The target is a DNA-binding protein from the Bacillus cereus group, possibly a single domain of it.

Target sequence: MKQVTNSEEWFDLADFDLNSAKFLTAMKPFPAAIICYHCQQSAEKFLKGLLAYYGEPIIKTHNLFTLTKVCMKHDESFRALLDDCIVLNDYGVDVRYASHEEVNEDDTKEAIISAENIRGFILNKIKK

Starting nanobody, numbered sequentially: EVQLVESGGGLVQAGGSLRLSCVASGILFEIYNMAWYRQPPGNERDWVATIGKKSTYYADSVKGRFTVSRDNAKNTLYLQMNSLEPEDTATYYCWDQASNIWGQGTLVTVSS

Folding the sequences together gives this model.
């Protein structure tokens, strides 16, 4: 139970990233890469918050698959988040070095949905 | 608002097959992560299978026997259950991850 407050801090930070991503969709010029970055950051922080909830040590990584695999040790249903990790994982690196030369508006819609999927999954698991 | 309606449950002999359906309404167009869960009598809901945009995922207890699929044109999620065993007896629920909405459930009873 000691990590409940720490997990809540992670979740608050994760929601700040996701809300920022959604707010940026109204910006001109449209900042697609920045939106996707914040979506990945939201997912990363939700996963880290869940690991804190489980009492796991903080893992210093941007790799969503690494974080999700640790979650799967606690609950195999987290395997279902791997598609969302595929969508988001590469956005978590410096956009100058990402393999995506151009990120378009359809990419941002997919990224927001994937971040929301991870958010919803994690928050529903801890409501028990 | 989202509504989910499961169907296809019933009584089946061990070794038999059933196909469950979950019809979604109120979901705008694309169903992202949807899942099947089951609640054996007197127990908690257990995860069965999830279908994402690109891949499908299964609990170890059903892998190789159950197949999740969907028809996005009909907003319908399916669970094909083969080689059914008495321990598969449960109320099966459809779940939409994005809305956190559950269906009412459909009872599957597997007899020996």
């Amino acid at each position: 139970m000691k990590q409940v407050t720490n997990s809540e801090e992670w979740f608050d930070l994760a929601d700040f990233d996701l809300n920022s991503a959604k707010f940026l969709t109204a910006m001109k010029p449209f900042p697609a890469a920045i939106i996707c970055y914040h979506c990945q950051q939201s997912a990363e922080k939700f996963l880290k918050g869940l690991l804190a909830y489980y009492g796991e040590p903080i893992i210093k990584t941007h790799n969503l698959f690494t974080l999700t695999k640790v979650c799967m040790k606690h609950d195999e249903s987290f395997r279902a988040l791997l598609d969302d990790c595929i969508v988001l994982n590469d956005y978590g690196v410096d956009v100058r070095y990402a393999s995506h030369e151009e990120v378009n508006e359809d990419d941002t819609k997919e990224a927001i949905i994937s971040a929301e999927n991870i958010r919803g999954f994690i928050l529903n698991k801890i409501k028990k | 608002e989202v509504q989910l309606v499961e169907s296809g449950g019933g009584l089946v002999q061990a070794g038999g097959s059933l196909r469950l359906s979950c019809v979604a309404s109120g979901i705008l167009f694309e169903i992202y992560n949807m899942a099947w869960y089951r609640q054996p009598p007197g127990n908690e809901r257990d995860w069965v299978a999830t279908i994402g945009k690109k891949s499908t995922y299964y609990a170890d207890s059903v892998k190789g026997r159950f197949t999740v699929s969907r028809d996005n044109a009909k907003n319908t999620l399916y669970l094909q259950m083969n080689s059914l065993e008495p321990e598969d007896t449960a109320t099966y629920y459809c779940w939409d991850q994005a809305s956190n909405i559950w269906g009412q459930g459909t009872l599957v009873t597997v007899s020996s």

All structures and binding outcomes here are computed predictions, and none has been tested by experiment.

## Candidate 1

Problem: What does p.Ser55Asn do in the binder's CDR2?

Solution: It gives a better predicted binder and becomes the working design. Asn55 keeps serine's backbone and side-chain hydrogen bonds to the target's Asp83 and also packs against it. The larger amide probably fits that acid more closely.

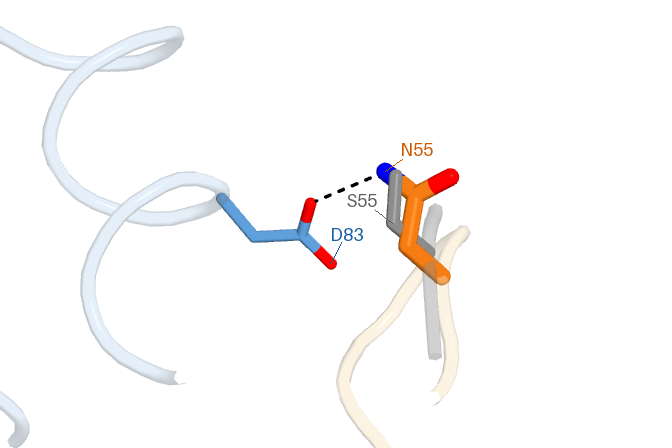
p.Ser55Asn beside target Asp83, with old side chains gray, new ones orange and target residues blue. The close-ups each come from a single predicted structure, whose polar contacts are dashed; the text counts only contacts that most of the models share.

## Candidate 2

Problem: How does p.Tyr32Lys + p.Asn33Phe fare in CDR1?

Solution: It is expected to reduce affinity greatly, and no reliable complex emerges. Tyr32 rests on the target's Ile113, and Asn33 hydrogen-bonds to its Asp84, which phenylalanine's ring cannot do. Either replacement could be responsible.

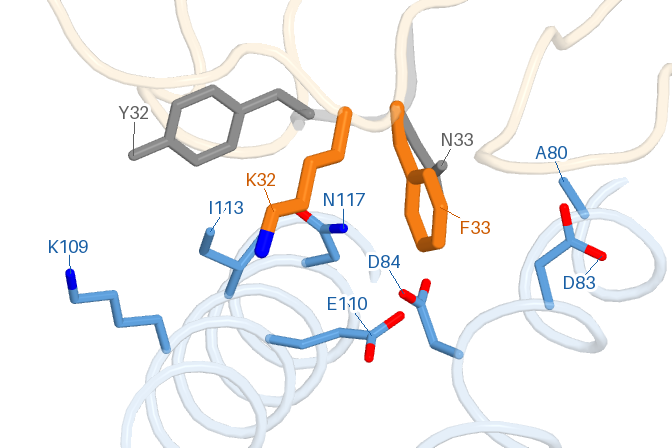
p.Tyr32Lys + p.Asn33Phe overlaid on the working design's pose, near target Asp84 and Ile113.

## Candidate 3

Problem: What follows from p.Asn55Ser + p.Tyr57Phe in CDR2?

Solution: The candidate is a poorer predicted binder. Ser55 retains only a side-chain hydrogen bond to the target's Asp83. Phe57, lacking tyrosine's hydroxyl, loses its bond to Asp83 and its packing on target Leu82. The binder's Lys53 also loses its salt bridge to target Glu110.

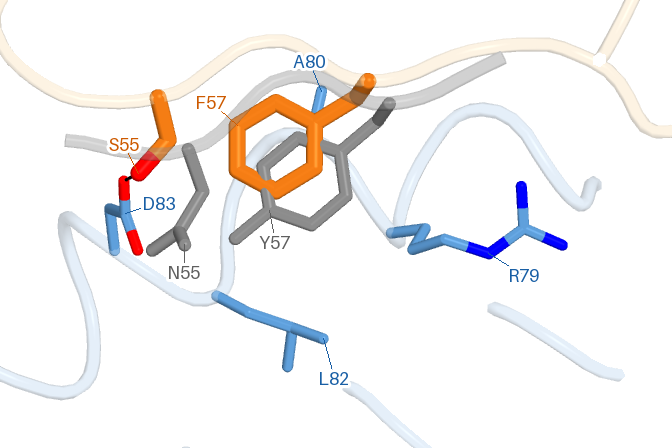
p.Asn55Ser + p.Tyr57Phe with target Arg79, Ala80, Leu82 and Asp83.

## Candidate 4

Problem: Does p.Asn100Asp in CDR3 matter?

Solution: Predicted affinity is essentially unchanged, and the working design stands. Asn100 only grazes the target's Asn124 and Lys127. Asp100 hydrogen-bonds to Asn124, but losing the bridge from binder Lys53 to target Glu110 may offset this.

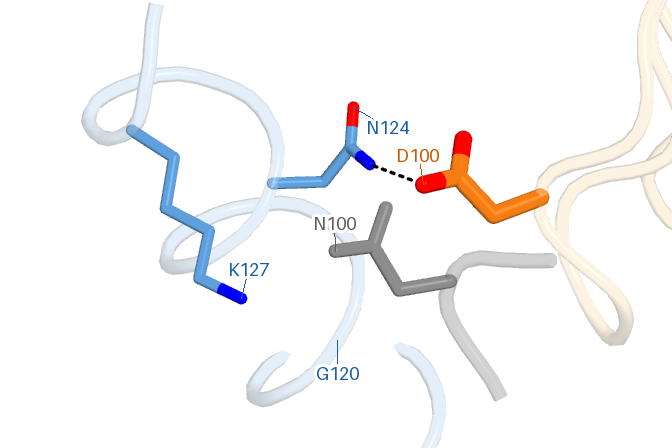
p.Asn100Asp near target Asn124 and Lys127.

## Candidate 5

Problem: What happens with p.Asn55Leu + p.Ala98Thr, in CDR2 and CDR3?

Solution: A far poorer predicted binder results, with no dependable pose. Leucine's side chain cannot reproduce Asn55's hydrogen bond to the target's Asp83, a plausible cause. Threonine may also contribute, although Ala98 only brushes target Asn117.

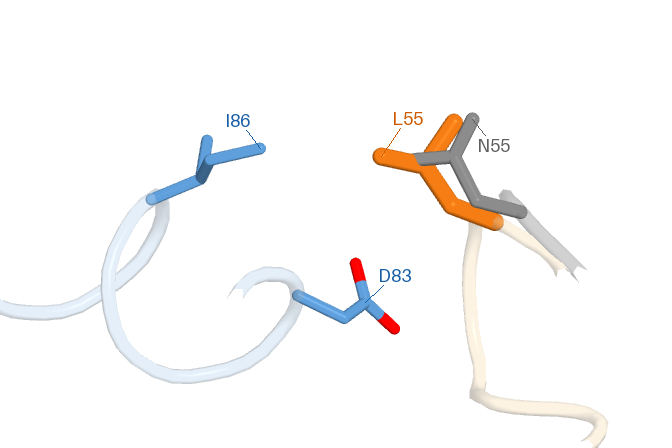
p.Asn55Leu near target Asp83 and Ile86.

## Candidate 6

Problem: How does CDR3 respond to p.Gln97Met?

Solution: The replacement is expected to reduce affinity sharply, leaving the binder's placement uncertain. Gln97 hydrogen-bonds to the backbone of the target's Asn117 and packs against its Phe121. A long side chain without a polar tip may fit this spot badly.

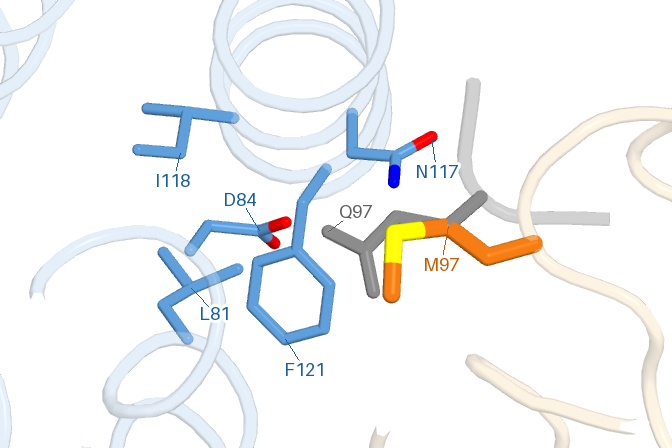
p.Gln97Met near target Asn117 and Phe121.

## Candidate 7

Problem: What is the effect of p.Ile31Phe + p.Lys53Arg, in CDR1 and CDR2?

Solution: The pair is expected to enhance affinity and is carried forward. Position 31 has no consistent target contact before or after. Arg53 keeps lysine's salt bridge to the target's Glu110, adds one to Asp84, and hydrogen-bonds to Ser114 and, through the backbone, Asp83. Its broad, positive guanidinium plausibly suits this acidic patch, though neither replacement is isolated.

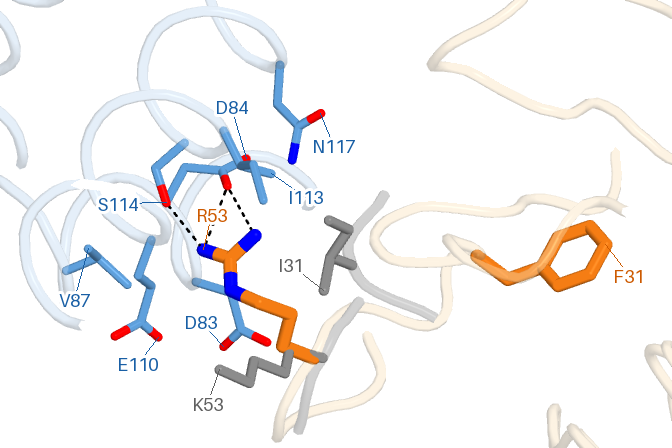
p.Ile31Phe + p.Lys53Arg with target Asp83, Asp84, Glu110 and Ser114.

## Candidate 8

Problem: Where does p.Tyr32Lys + p.Asn55Asp lead?

Solution: It yields a poorer predicted binder. Lys32 still packs on the target's Ile113, and CDR1 gains contacts nearby. However, Asp55 trades asparagine's hydrogen bonds to target Asp83 for a likely repulsion, and binder Arg53 and Lys54 lose their backbone bonds there.

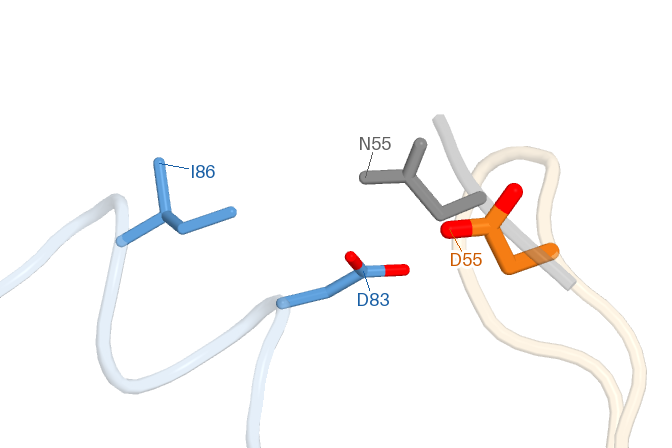
p.Asn55Asp near target Asp83 and Ile86.

## Candidate 9

Problem: How does p.Tyr58Asp + p.Gln97Val perform, in CDR2 and CDR3?

Solution: This is a better predicted binder and the new working design. Asp58 preserves the backbone hydrogen bond to the target's Arg79. Val97 gives up glutamine's hydrogen bond but packs against target Asn117 and Phe121, so a compact side chain apparently fits where methionine does not. Binder Tyr32 and Asn33 gain hydrogen bonds to target Glu116 and Asn117, respectively. Either replacement could drive the gain.

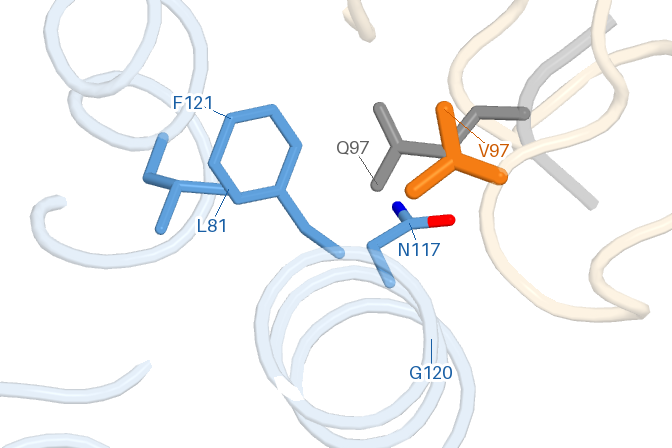
p.Gln97Val near target Asn117, Gly120 and Phe121.

## Candidate 10

Problem: What does p.Thr50Glu + p.Arg53Lys do in CDR2?

Solution: Predicted affinity falls steeply. Lys53 loses arginine's salt bridge to the target's Glu110 and its packing on Val87. Glu50 keeps threonine's contact with target Ala80 and reaches Phe121, perhaps burying a charge against nonpolar groups. Binder Tyr32 and Asn100 also lose hydrogen bonds.

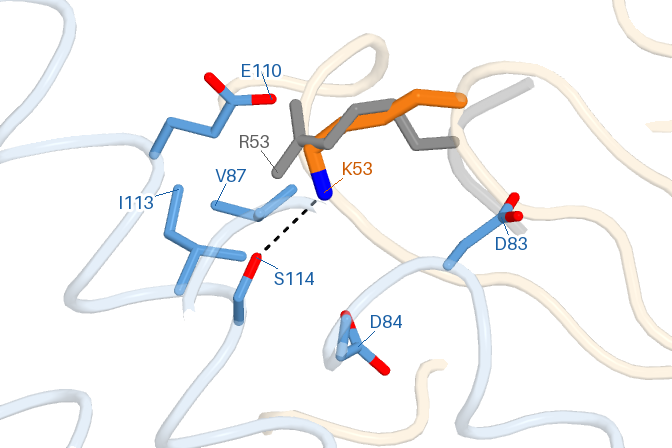
p.Arg53Lys near target Asp83, Val87 and Glu110.

## Candidate 11

Problem: What comes of p.Phe31Ile in CDR1?

Solution: It is expected to reduce affinity. Phe31 now packs on the target's Ile113, and isoleucine does too. Binder Asn33 loses its backbone hydrogen bond to target Asn117, suggesting a shift in the loop.

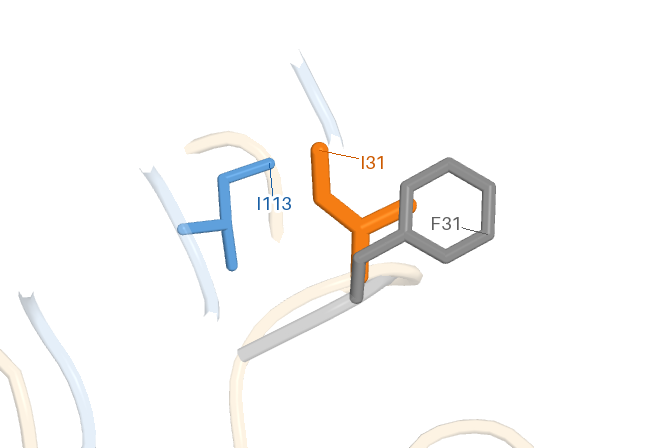
p.Phe31Ile beside target Ile113.

## Candidate 12

Problem: How does p.Tyr32Ala + p.Trp95Tyr fare, in CDR1 and CDR3?

Solution: The result is a much poorer predicted binder. Ala32 loses tyrosine's hydrogen bond to the target's Glu116 and scarcely reaches Ile113. Tyr95 keeps tryptophan's packing on target Asn124 but not Phe121. Both smaller side chains probably leave gaps.

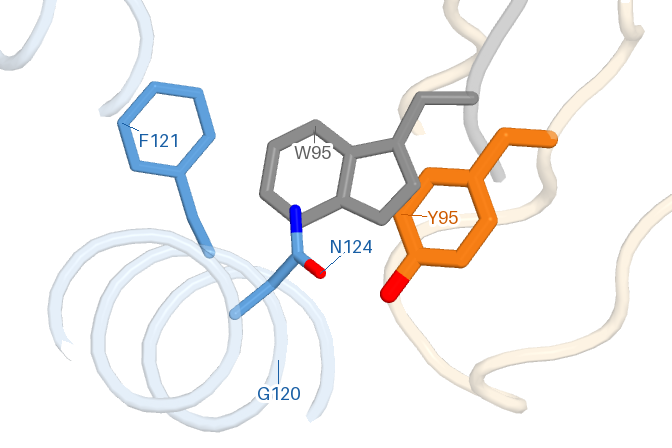
p.Trp95Tyr near target Phe121 and Asn124.

## Candidate 13

Problem: What does p.Ala59Lys bring to CDR2?

Solution: It is expected to reduce affinity markedly. Ala59 lightly touches the target's Glu76 and Arg79. Lys59 forms a salt bridge with Glu76, while binder Tyr32 loses its hydrogen bond to target Glu116. These contacts do not explain so large a drop.

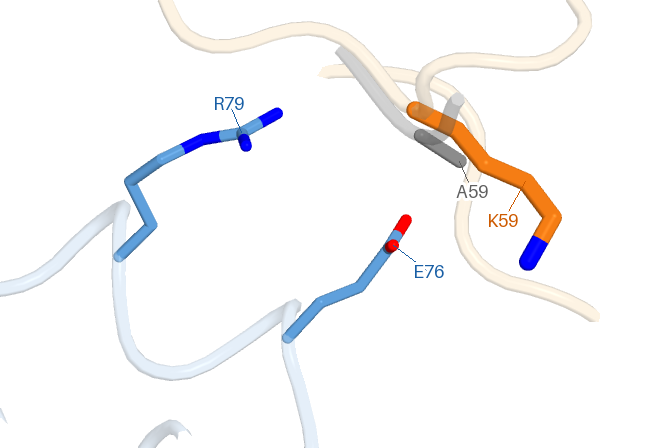
p.Ala59Lys near target Glu76 and Arg79.

## Candidate 14

Problem: What follows from p.Trp95Leu + p.Ala98Lys in CDR3?

Solution: The candidate is a far poorer predicted binder, without a trustworthy pose. Leucine may be too small to replace Trp95 against the target's Phe121 and Asn124. Lysine may be too long where Ala98 now meets target Glu116, despite the complementary charge.

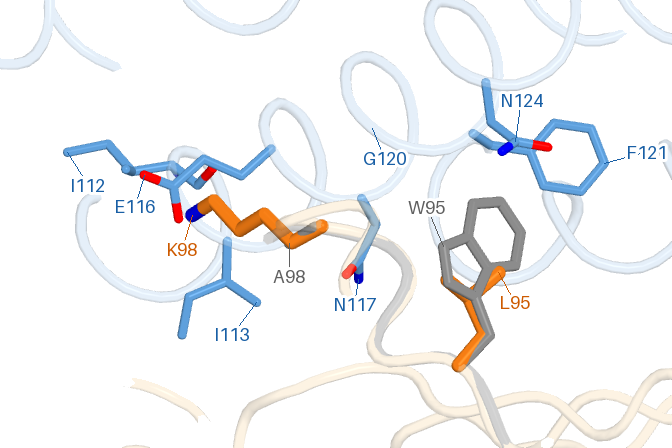
p.Trp95Leu + p.Ala98Lys overlaid on the working design's pose, near target Glu116, Phe121 and Asn124.

## Candidate 15

Problem: How does CDR2 respond to p.Asn55Asp + p.Asp58Glu?

Solution: A large loss of affinity is expected. Asp55 keeps the backbone hydrogen bond to the target's Asp83 but loses the side-chain bond and packing, setting acid beside acid. Glu58 loses the backbone bond to target Arg79.

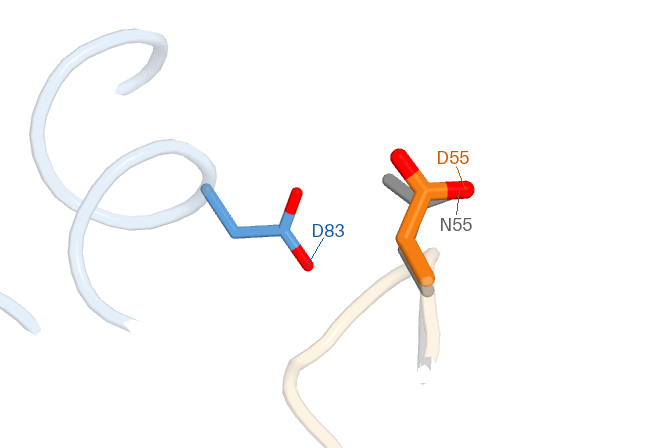
p.Asn55Asp beside target Asp83.

## Candidate 16

Problem: What is the effect of p.Ala98Tyr in CDR3?

Solution: It makes a poorer predicted binder. Like alanine, Tyr98 packs on the target's Glu116. Binder Val97 gains contact with target Gly120, but binder Arg53 loses its backbone bond to target Asp83. The bulky ring may nudge the whole nanobody.

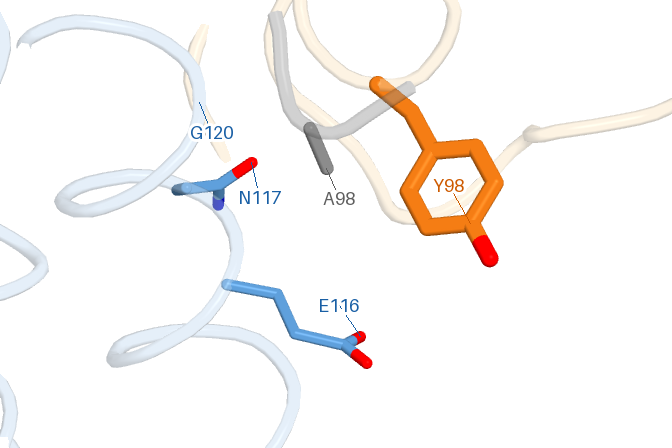
p.Ala98Tyr near target Glu116, Asn117 and Gly120.

## Candidate 17

Problem: What happens with p.Gly52Asn in CDR2?

Solution: This is expected to reduce affinity severely, and no convincing complex forms. Gly52 just skims the target's Asp83. A side chain may crowd that spot, or the loop may need glycine's backbone freedom.

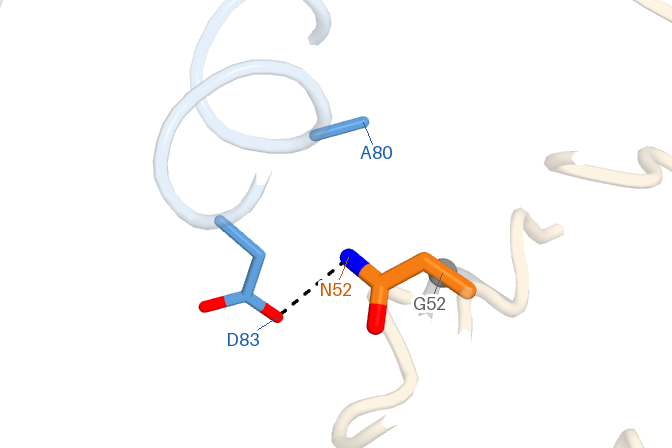
p.Gly52Asn near target Ala80 and Asp83.

## Candidate 18

Problem: How does p.Phe29Val + p.Phe31Ile perform in CDR1?

Solution: The pair gives a better predicted binder and is kept. Neither residue at position 29 contacts the target consistently, and both at position 31 pack on its Ile113. Since p.Phe31Ile alone is unfavorable, Val29 appears to make the difference, perhaps by reshaping the loop. The contacts do not show how.

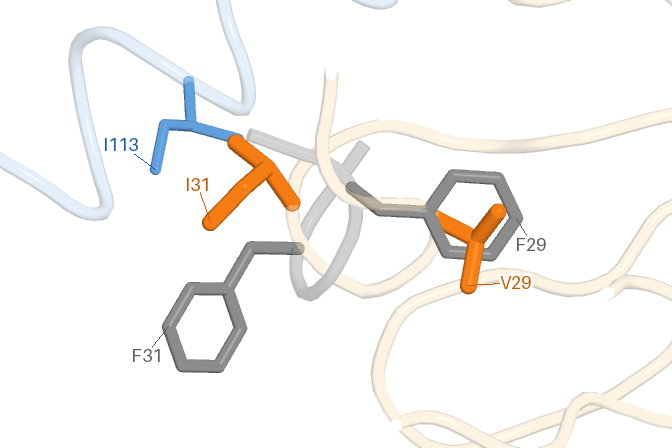
p.Phe29Val + p.Phe31Ile near target Ile113.

## What this target wants

Candidate 18 is the best design overall and a far better predicted binder than the start, carrying p.Phe29Val + p.Lys53Arg + p.Ser55Asn + p.Tyr58Asp + p.Gln97Val.

Final sequence: EVQLVESGGGLVQAGGSLRLSCVASGILVEIYNMAWYRQPPGNERDWVATIGRKNTYDADSVKGRFTVSRDNAKNTLYLQMNSLEPEDTATYYCWDVASNIWGQGTLVTVSS

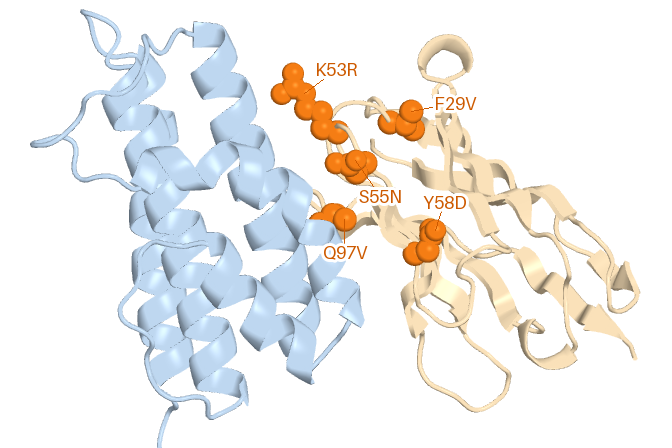
The final complex, with the target pale blue, the binder pale orange and side chains differing from the start as orange spheres.

The predictions favor a CDR2 that surrounds the target's Asp83 with neutral hydrogen-bond donors, Asn55 and Tyr57, while a positive Arg53 reaches target Glu110 and position 52 stays glycine. Framework Trp47 and Asp60 meet the target around Glu76 and Arg79.

On the target's other contacted helix, they favor binder Tyr32 against Ile113 and Glu116, polar Asn33 at Asn117, and a large aromatic Trp95 with a compact Val97 against Phe121. Small Ala98 suits the binder's CDR3, and Val29 works with Ile31 in CDR1.

They disfavor methionine at binder position 97, tyrosine at 98 and lysine at 59. Evidence from paired replacements also argues against an acid or leucine at 55, glutamate at 50, and smaller side chains at 32 and 95.